Designing a minibinder for a cyanobacterial YCII-related protein

The target is a YCII-related domain-containing protein from Cyanophyceae, with this sequence: MAWFVKLEEGIVTKARFDAVVPEHLAWLAQLERQGHRPVSGYWADRRGCNGDGAGGMLLFWADSWEEADALVRQDPLIRHGCVRWTLHAWTTVFGSPGAH

The starting design is an 86-residue minibinder: SREEIERAAKVLYETAKKIVEEIGAESPQEIVRLFANQSFYEKAKELVERELKAQGLDGELDLDELLTMLFMMLISPEYAEAIMSQ

In silico complex, binder last:
Amino acid sequence: MAWFVKLEEGIVTKARFDAVVPEHLAWLAQLERQGHRPVSGYWADRRGCNGDGAGGMLLFWADSWEEADALVRQDPLIRHGCVRWTLHAWTTVFGSPGAH
Amino acid sequence: SREEIERAAKVLYETAKKIVEEIGAESPQEIVRLFANQSFYEKAKELVERELKAQGLDGELDLDELLTMLFMMLISPEYAEAIMSQ
């Protein structure tokens, strides 16, 4: 069991990216109901993409790498090809994600 | 069928309007928080199921998928308009 980090950069136009955002938010709500404790945000500027989309970071709790990988592949932003992404197991050194 | 899907979409739209009016939710973040709450989510599923049955749409419908559509209608006017237009 661990915290995981998905880092993403938008690779489509803002219009295409924003069209998927509602479904992405529904997926986040589902993760919360499932107990994965998602903490999601996006960059304050648009420098992280080639297509006017947003870049961001998601922290979430999962039982294993295999579960974390399966969960993020269900993300509508990934299913619709809107982002380039990486996934990392994350060890907390200080503080607690989403404890505010 | 296509006709059943279109009627279900209209039921979902009317249900979404009722929820917005009752809650007075003012932001997408408030709506996300409500749908992330298990108790609210289950109550919303019960409401949708009741409204669909009242319209004769009680076939094999995936309520979780319908709740996703309902959520999208609540937070995206563009999505709601697209679903309601022919």

The site is a helical stretch of the target. Pro22, Leu25, Ala26, Leu28 and Ala29 offer a nonpolar surface, flanked by charged Glu23, Glu32 and Arg33.

At the start, Val32 and Ala36 in binder helix 2 rest against target Leu25, Ala29 and Glu32. Binder Phe35 and Tyr41 meet target Arg33, while binder Phe71, Met72, Ile75 and Ser76 cover the end around target Pro22.

All structures and outcomes here come from computation, not measurement. Each step changes the parent sequence, meaning the best binder design so far.

1. Q: Does changing alanine 36 to lysine and tyrosine 41 to phenylalanine make a weaker binder? A: Yes, a far weaker one is predicted. In the parent, Ala36 lies against target Ala29 and Glu32, and Tyr41, in helix 3, against target Arg33. The variant has no reliable placement on the target. Crowding by lysine or loss of the tyrosine hydroxyl could be responsible.

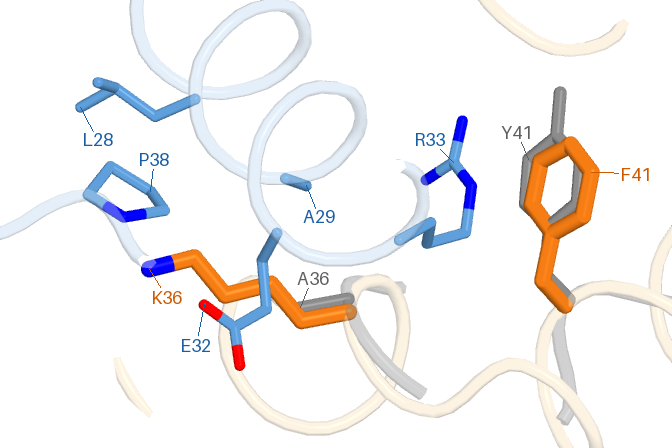
Alanine 36 to lysine and tyrosine 41 to phenylalanine, overlaid on the parent pose near target Ala29, Glu32 and Arg33, with old side chains gray, new ones orange and target residues blue. Each close-up shows one of several predicted models, with close polar atoms joined by dashes; the text goes by what most predictions agree on, which may be fewer bonds.

2. Q: Is alanine 36 to glycine, with alanine 82 to lysine, harmful or helpful? A: Helpful, the prediction suggests, and both changes carry forward. Without the alanine methyl group, Gly36 only grazes target Ala29, Glu32 and Arg33. Position 82, in helix 5, has no lasting target contact before or after. Glycine may let the backbones approach more closely, but the contacts alone do not explain the gain.

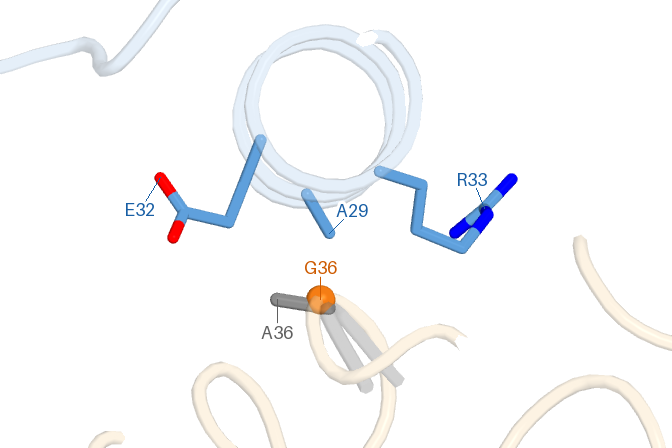
Alanine 36 to glycine, beside target Ala29, Glu32 and Arg33.

3. Q: If we change leucine 67 to methionine and threonine 68 to aspartate, do we lose affinity? A: Yes, predicted affinity falls sharply. Both sit in helix 4, where neither residue at 67 steadily contacts the target. Asp68 loses threonine's light touch on target Ala26, and binder Ser76 comes away from target Pro22. A charge beside a nonpolar surface may be costly, or methionine may disturb the binder's own packing.

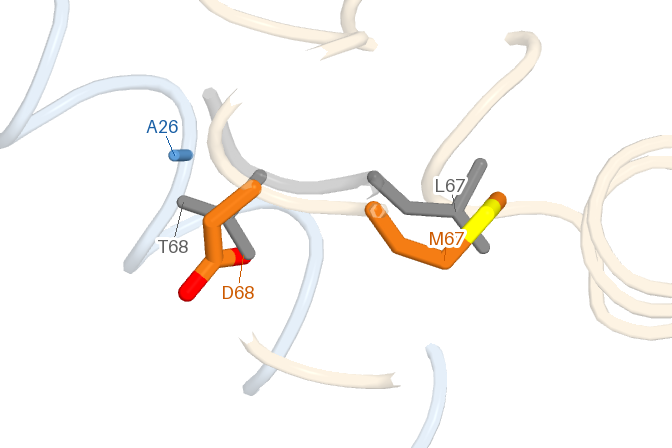
Threonine 68 to aspartate and leucine 67 to methionine, with target Ala26.

4. Q: Is binding enhanced by phenylalanine 35 to arginine, tyrosine 41 to phenylalanine and isoleucine 75 to tyrosine? A: No, modelled binding is greatly diminished. The parent's Phe35 covers target Ala26 and Ala29, and its backbone hydrogen-bonds to target Arg33, which Tyr41 also meets. Ile75, in helix 4, rests on target Pro22 and Leu25. No dependable complex emerges, perhaps because added charge and bulk suit this nonpolar surface poorly.

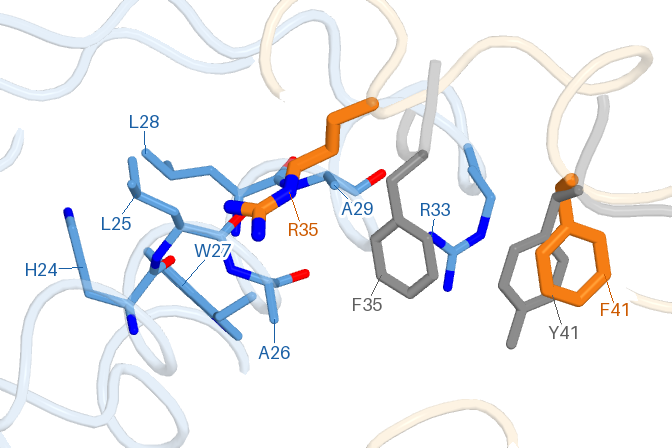
Phenylalanine 35 to arginine and tyrosine 41 to phenylalanine, overlaid on the parent pose near target Ala26, Ala29 and Arg33.

5. Q: If the binder carries valine 32 to isoleucine and phenylalanine 35 to tryptophan, does binding get stronger? A: No, it is predicted to weaken instead. Val32 sits against target Leu25, whereas Ile32 only brushes Leu25 and Ala29. Trp35 keeps target Ala29 and the backbone bond to Arg33 but loses Ala26. Binder Ile75 also leaves target Leu25, and Ser76 leaves target Pro22, suggesting that the larger side chains shift the binder.

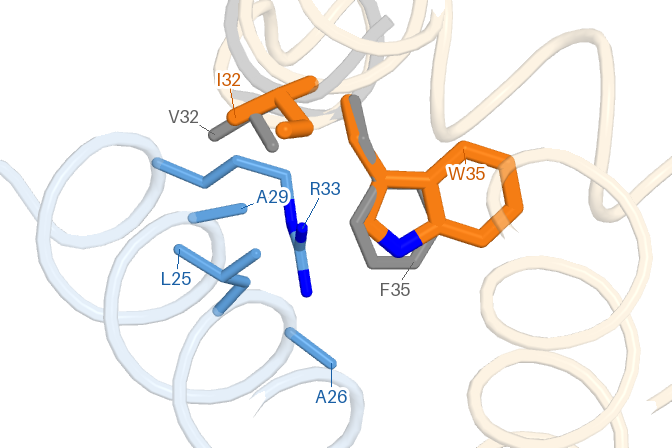
Phenylalanine 35 to tryptophan and valine 32 to isoleucine, with target Leu25, Ala26, Ala29 and Arg33.

6. Q: How do phenylalanine 35 to isoleucine, glycine 36 to proline and tyrosine 41 to leucine affect the bound state? A: It is predicted to be strongly destabilised. All three parent residues meet target Arg33, and the variant's contacts cannot be assigned with confidence. Two aromatic rings disappear at once, and proline, lacking a backbone amide hydrogen, may distort the end of helix 2.

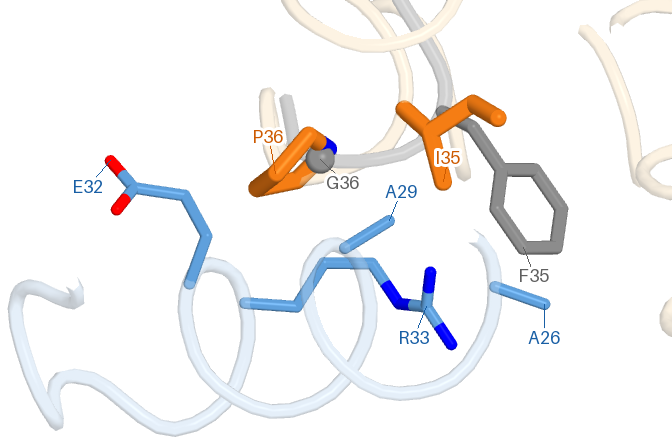
Glycine 36 to proline and phenylalanine 35 to isoleucine, overlaid on the parent pose near target Ala26, Ala29, Glu32 and Arg33.

7. Q: Might aspartate 64 to glutamate and phenylalanine 71 to isoleucine make a weaker binder? A: Not weaker; stronger, in the prediction, and both helix 4 changes join the parent sequence. Unlike Asp64, the longer Glu64 just reaches the oppositely charged target Arg33. Ile71 keeps phenylalanine's contact with target Ala26 but gives up Leu25. Elsewhere, binder Val32 gains target Leu28 and Ala29, and Gly36 forms a backbone-to-backbone hydrogen bond with target Arg33. Together the changes seem to let helix 2 settle closer.

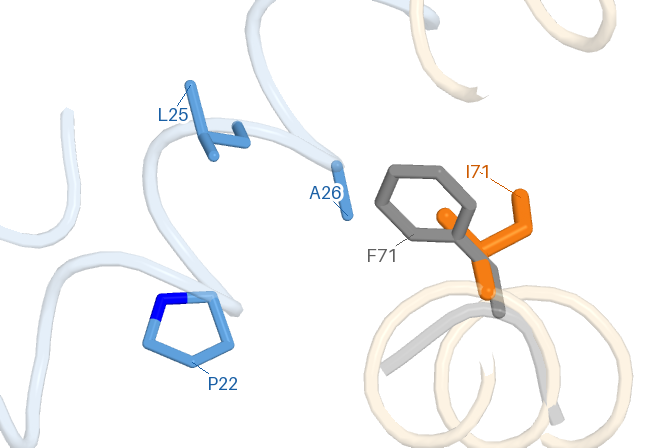
Phenylalanine 71 to isoleucine, with target Pro22, Leu25 and Ala26.

8. Q: Is tyrosine 41 to lysine, with isoleucine 75 to phenylalanine, harmful or helpful? A: Very harmful, by the prediction. Tyr41 normally leans on target Arg33, and Ile75 on target Pro22 and Leu25, but this variant finds no convincing bound arrangement. Lysine may repel the arginine, and phenylalanine may be too large for the space isoleucine fills.

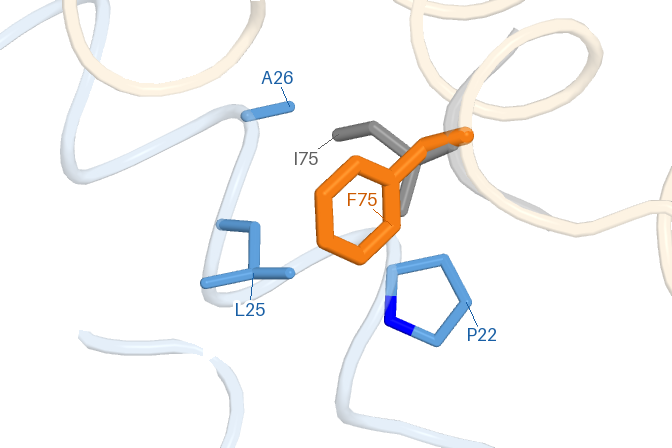
Isoleucine 75 to phenylalanine, overlaid on the parent pose near target Pro22, Leu25 and Ala26.

9. Q: If we change asparagine 37 to phenylalanine and methionine 72 to glutamate, do we lose affinity? A: Yes, expected affinity drops steeply. In the parent, loop residue Asn37 skims target Arg33, and Met72, in helix 4, lies across target Pro22 and Glu23. The variant's position is uncertain. Glutamate would put a negative charge next to Glu23, a plausible penalty, though the new ring may also interfere.

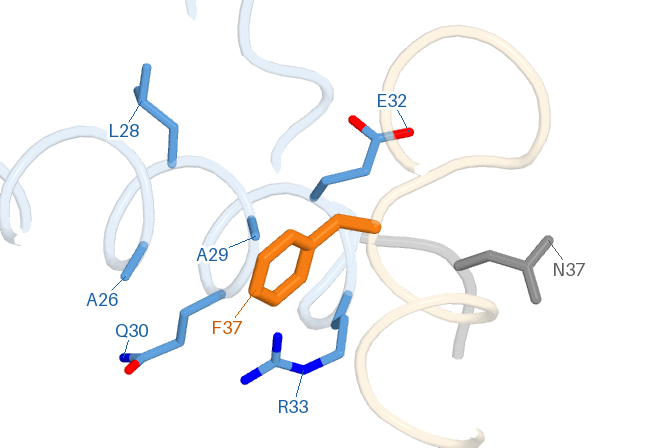
Asparagine 37 to phenylalanine, overlaid on the parent pose near target Ala29, Glu32 and Arg33.

10. Q: Is binding enhanced by tyrosine 41 to valine and isoleucine 71 to serine? A: No, computed binding is much diminished. Tyr41 and Ile71 cover target Arg33 and Ala26, respectively, and their replacements yield no trustworthy complex. Although shrinking position 71 is part of the gain in step 7, serine may be too small and polar, and valine may fall short of the arginine.

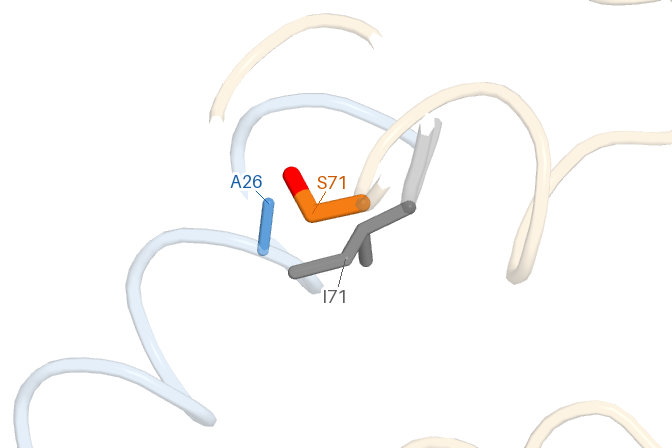
Isoleucine 71 to serine, overlaid on the parent pose near target Ala26.

11. Q: With tyrosine 41 to phenylalanine, serine 76 to asparagine and lysine 82 to alanine, does binding get stronger? A: No, it is expected to weaken greatly. The parent's Tyr41 meets target Arg33, loop residue Ser76 meets target Pro22, and Lys82 has no steady target partner. The new contacts are unresolved. Phe41 recurs from steps 1 and 4, hinting that the hydroxyl matters, but it never appears alone.

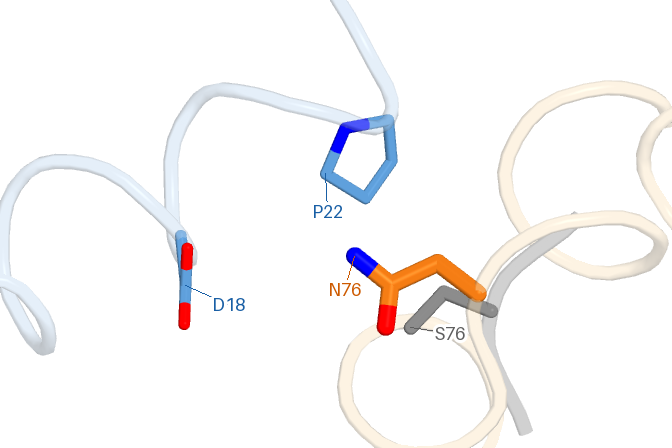
Serine 76 to asparagine, overlaid on the parent pose near target Asp18 and Pro22.

12. Q: What do asparagine 37 to tryptophan and threonine 68 to phenylalanine do to the bound state? A: The modelled bound state is severely destabilised. Asn37 and Thr68 make only glancing contact with target Arg33 and Ala26, respectively. With large rings at both positions, the binder cannot be placed reliably. A light contact may not mean there is room to spare.

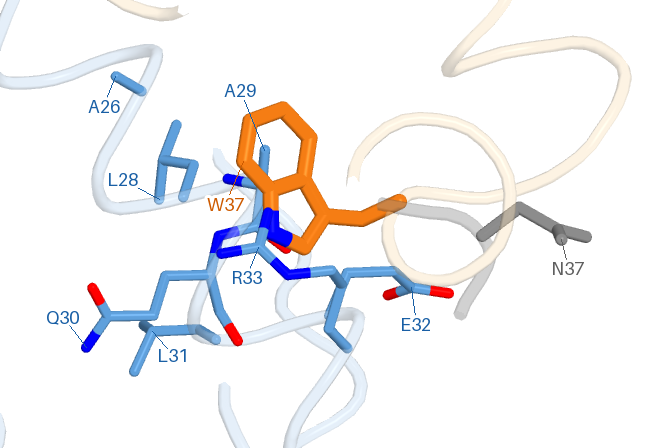
Asparagine 37 to tryptophan, overlaid on the parent pose near target Ala29, Glu32 and Arg33.

13. Q: Do tyrosine 41 to glutamate and serine 76 to lysine make a weaker binder? A: Yes, a much weaker one is predicted. The parent has Tyr41 against target Arg33 and Ser76 against target Pro22, while the variant's interface is in doubt. Glutamate could in principle pair with arginine, but any such attraction apparently fails to offset losing the ring, adding a long lysine, or both.

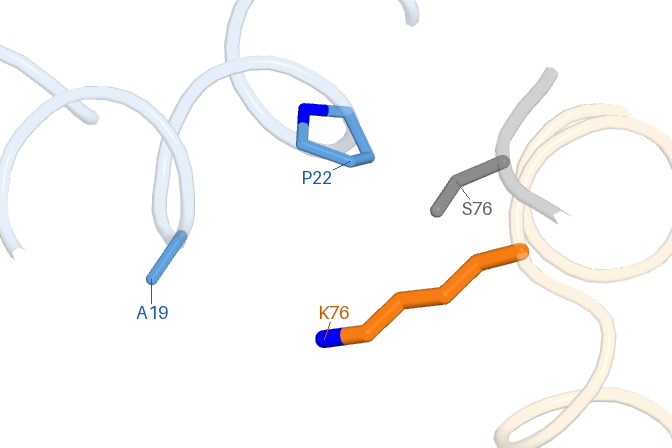
Serine 76 to lysine, with target Ala19 and Pro22.

14. Q: Is glutamine 38 to tyrosine, with methionine 72 to histidine, harmful or helpful? A: Very harmful to predicted binding. Gln38, in helix 3, brushes target Arg33, and Met72 spans target Pro22 and Glu23. No clear binding arrangement remains. Histidine, like glutamate in step 9, may be a poor substitute for a flexible nonpolar chain, although tyrosine's bulk could also contribute.

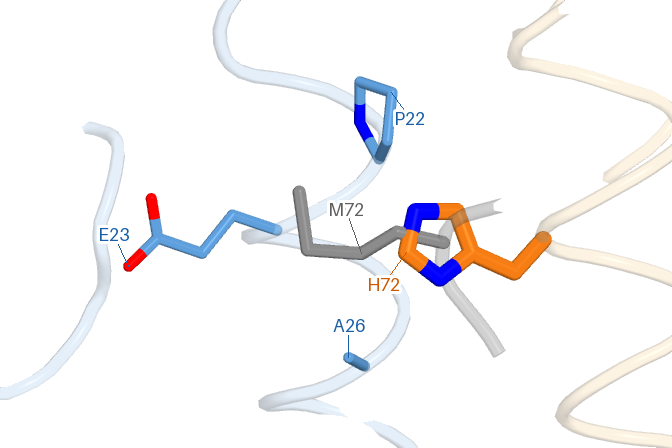
Methionine 72 to histidine, with target Pro22, Glu23 and Ala26.

15. Q: If we change glutamine 38 to asparagine, serine 39 to glutamate and isoleucine 75 to valine, do we lose affinity? A: No, we gain predicted affinity, and all three carry forward. Where Gln38 only grazes target Arg33, Asn38 rests against it and hydrogen-bonds to its backbone. Position 39, in helix 3, still has no steady target contact, and Val75 retains target Pro22 and Leu25. The shorter amide's new bond is a plausible cause, though it is not tested separately.

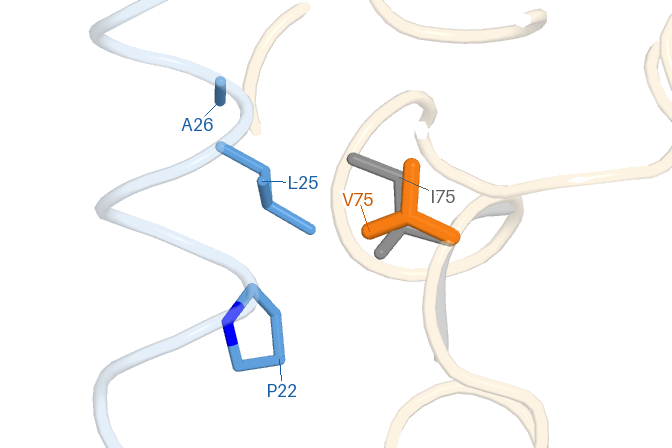
Isoleucine 75 to valine, with target Pro22, Leu25 and Ala26.

16. Q: Is binding enhanced by tyrosine 41 to valine and glutamate 64 to arginine? A: No, predicted binding is sharply diminished. In the parent, target Arg33 lies against Tyr41 and lightly touches Glu64. The variant has no well-defined place on the target. Removing the ring while bringing in a positive charge probably makes this region less welcoming to Arg33.

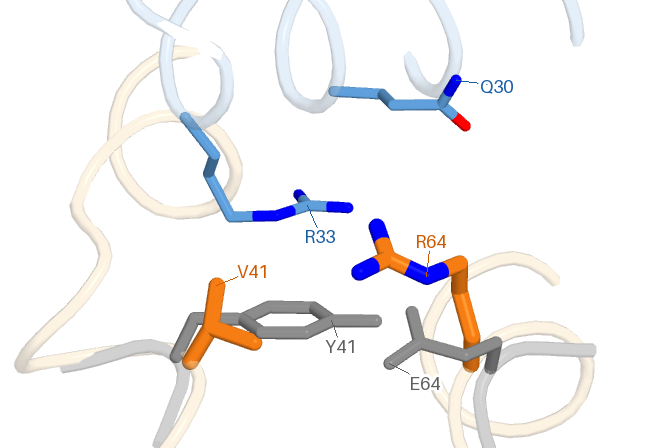
Glutamate 64 to arginine and tyrosine 41 to valine, overlaid on the parent pose near target Gln30 and Arg33.

17. Q: If the binder carries phenylalanine 35 to tyrosine and tyrosine 41 to methionine, does binding get stronger? A: No, it is computed to be far weaker. Both parent residues engage target Arg33, Phe35 through a backbone hydrogen bond and Tyr41 through packing. The variant gives no reliable contacts. Methionine lacks a flat aromatic face, and the hydroxyl added at 35 may be hard to accommodate.

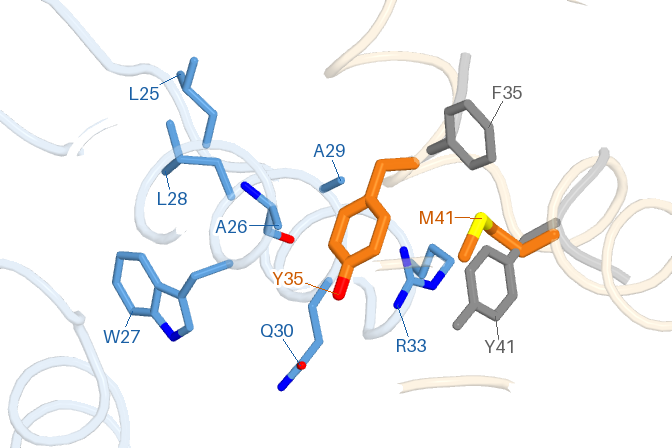
Phenylalanine 35 to tyrosine and tyrosine 41 to methionine, overlaid on the parent pose near target Ala26, Ala29 and Arg33.

The best design is the one from step 15, with a confidently modelled interface and far better predicted binding than the start. It carries Gly36, Asn38, Glu39, Glu64, Ile71, Val75 and Lys82.

Its sequence is: SREEIERAAKVLYETAKKIVEEIGAESPQEIVRLFGNNEFYEKAKELVERELKAQGLDGELDLEELLTMLIMMLVSPEYAEKIMSQ

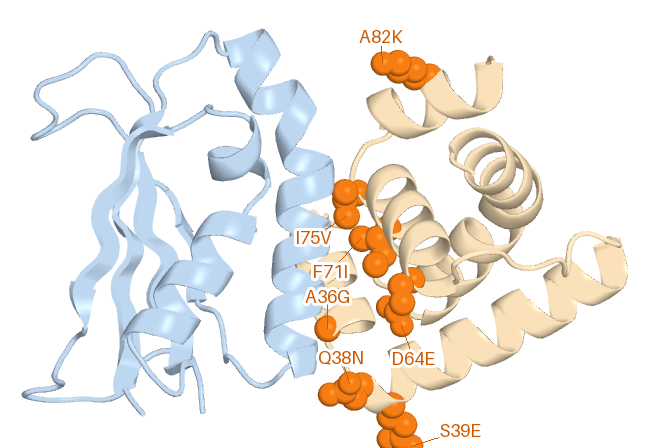
The whole final complex, with the target pale blue, the binder pale orange and side chains that differ from the start as orange spheres.

The predictions favor a binder that surrounds target Arg33. The backbones of binder Phe35 and tiny Gly36 hydrogen-bond to it, the short amide of Asn38 binds its backbone, and Tyr41 lies against it, with acidic Glu64 part of a favorable pair of changes. Every variant lacking Tyr41 fares far worse, so tyrosine is the safest choice, although each also carries other changes.

Along the target's nonpolar surface, the predictions favor modest hydrophobic side chains: binder Val32 on target Leu25, Leu28 and Ala29, Ile71 on target Ala26, Met72 on target Pro22 and Glu23, and Val75 on target Pro22 and Leu25. Small binder Ser76 completes the contact with Pro22.

They disfavor combinations that put bulky rings at binder positions 37, 38, 68 or 75, positive charge near target Arg33, proline at 36, aspartate at 68, polar residues at 71 or 72, or larger residues at 32 or 76, as well as those that replace Phe35. Because the changes come in groups, these are inferences, and together they point toward a close fit built from compact side chains around the retained Phe35 and Tyr41.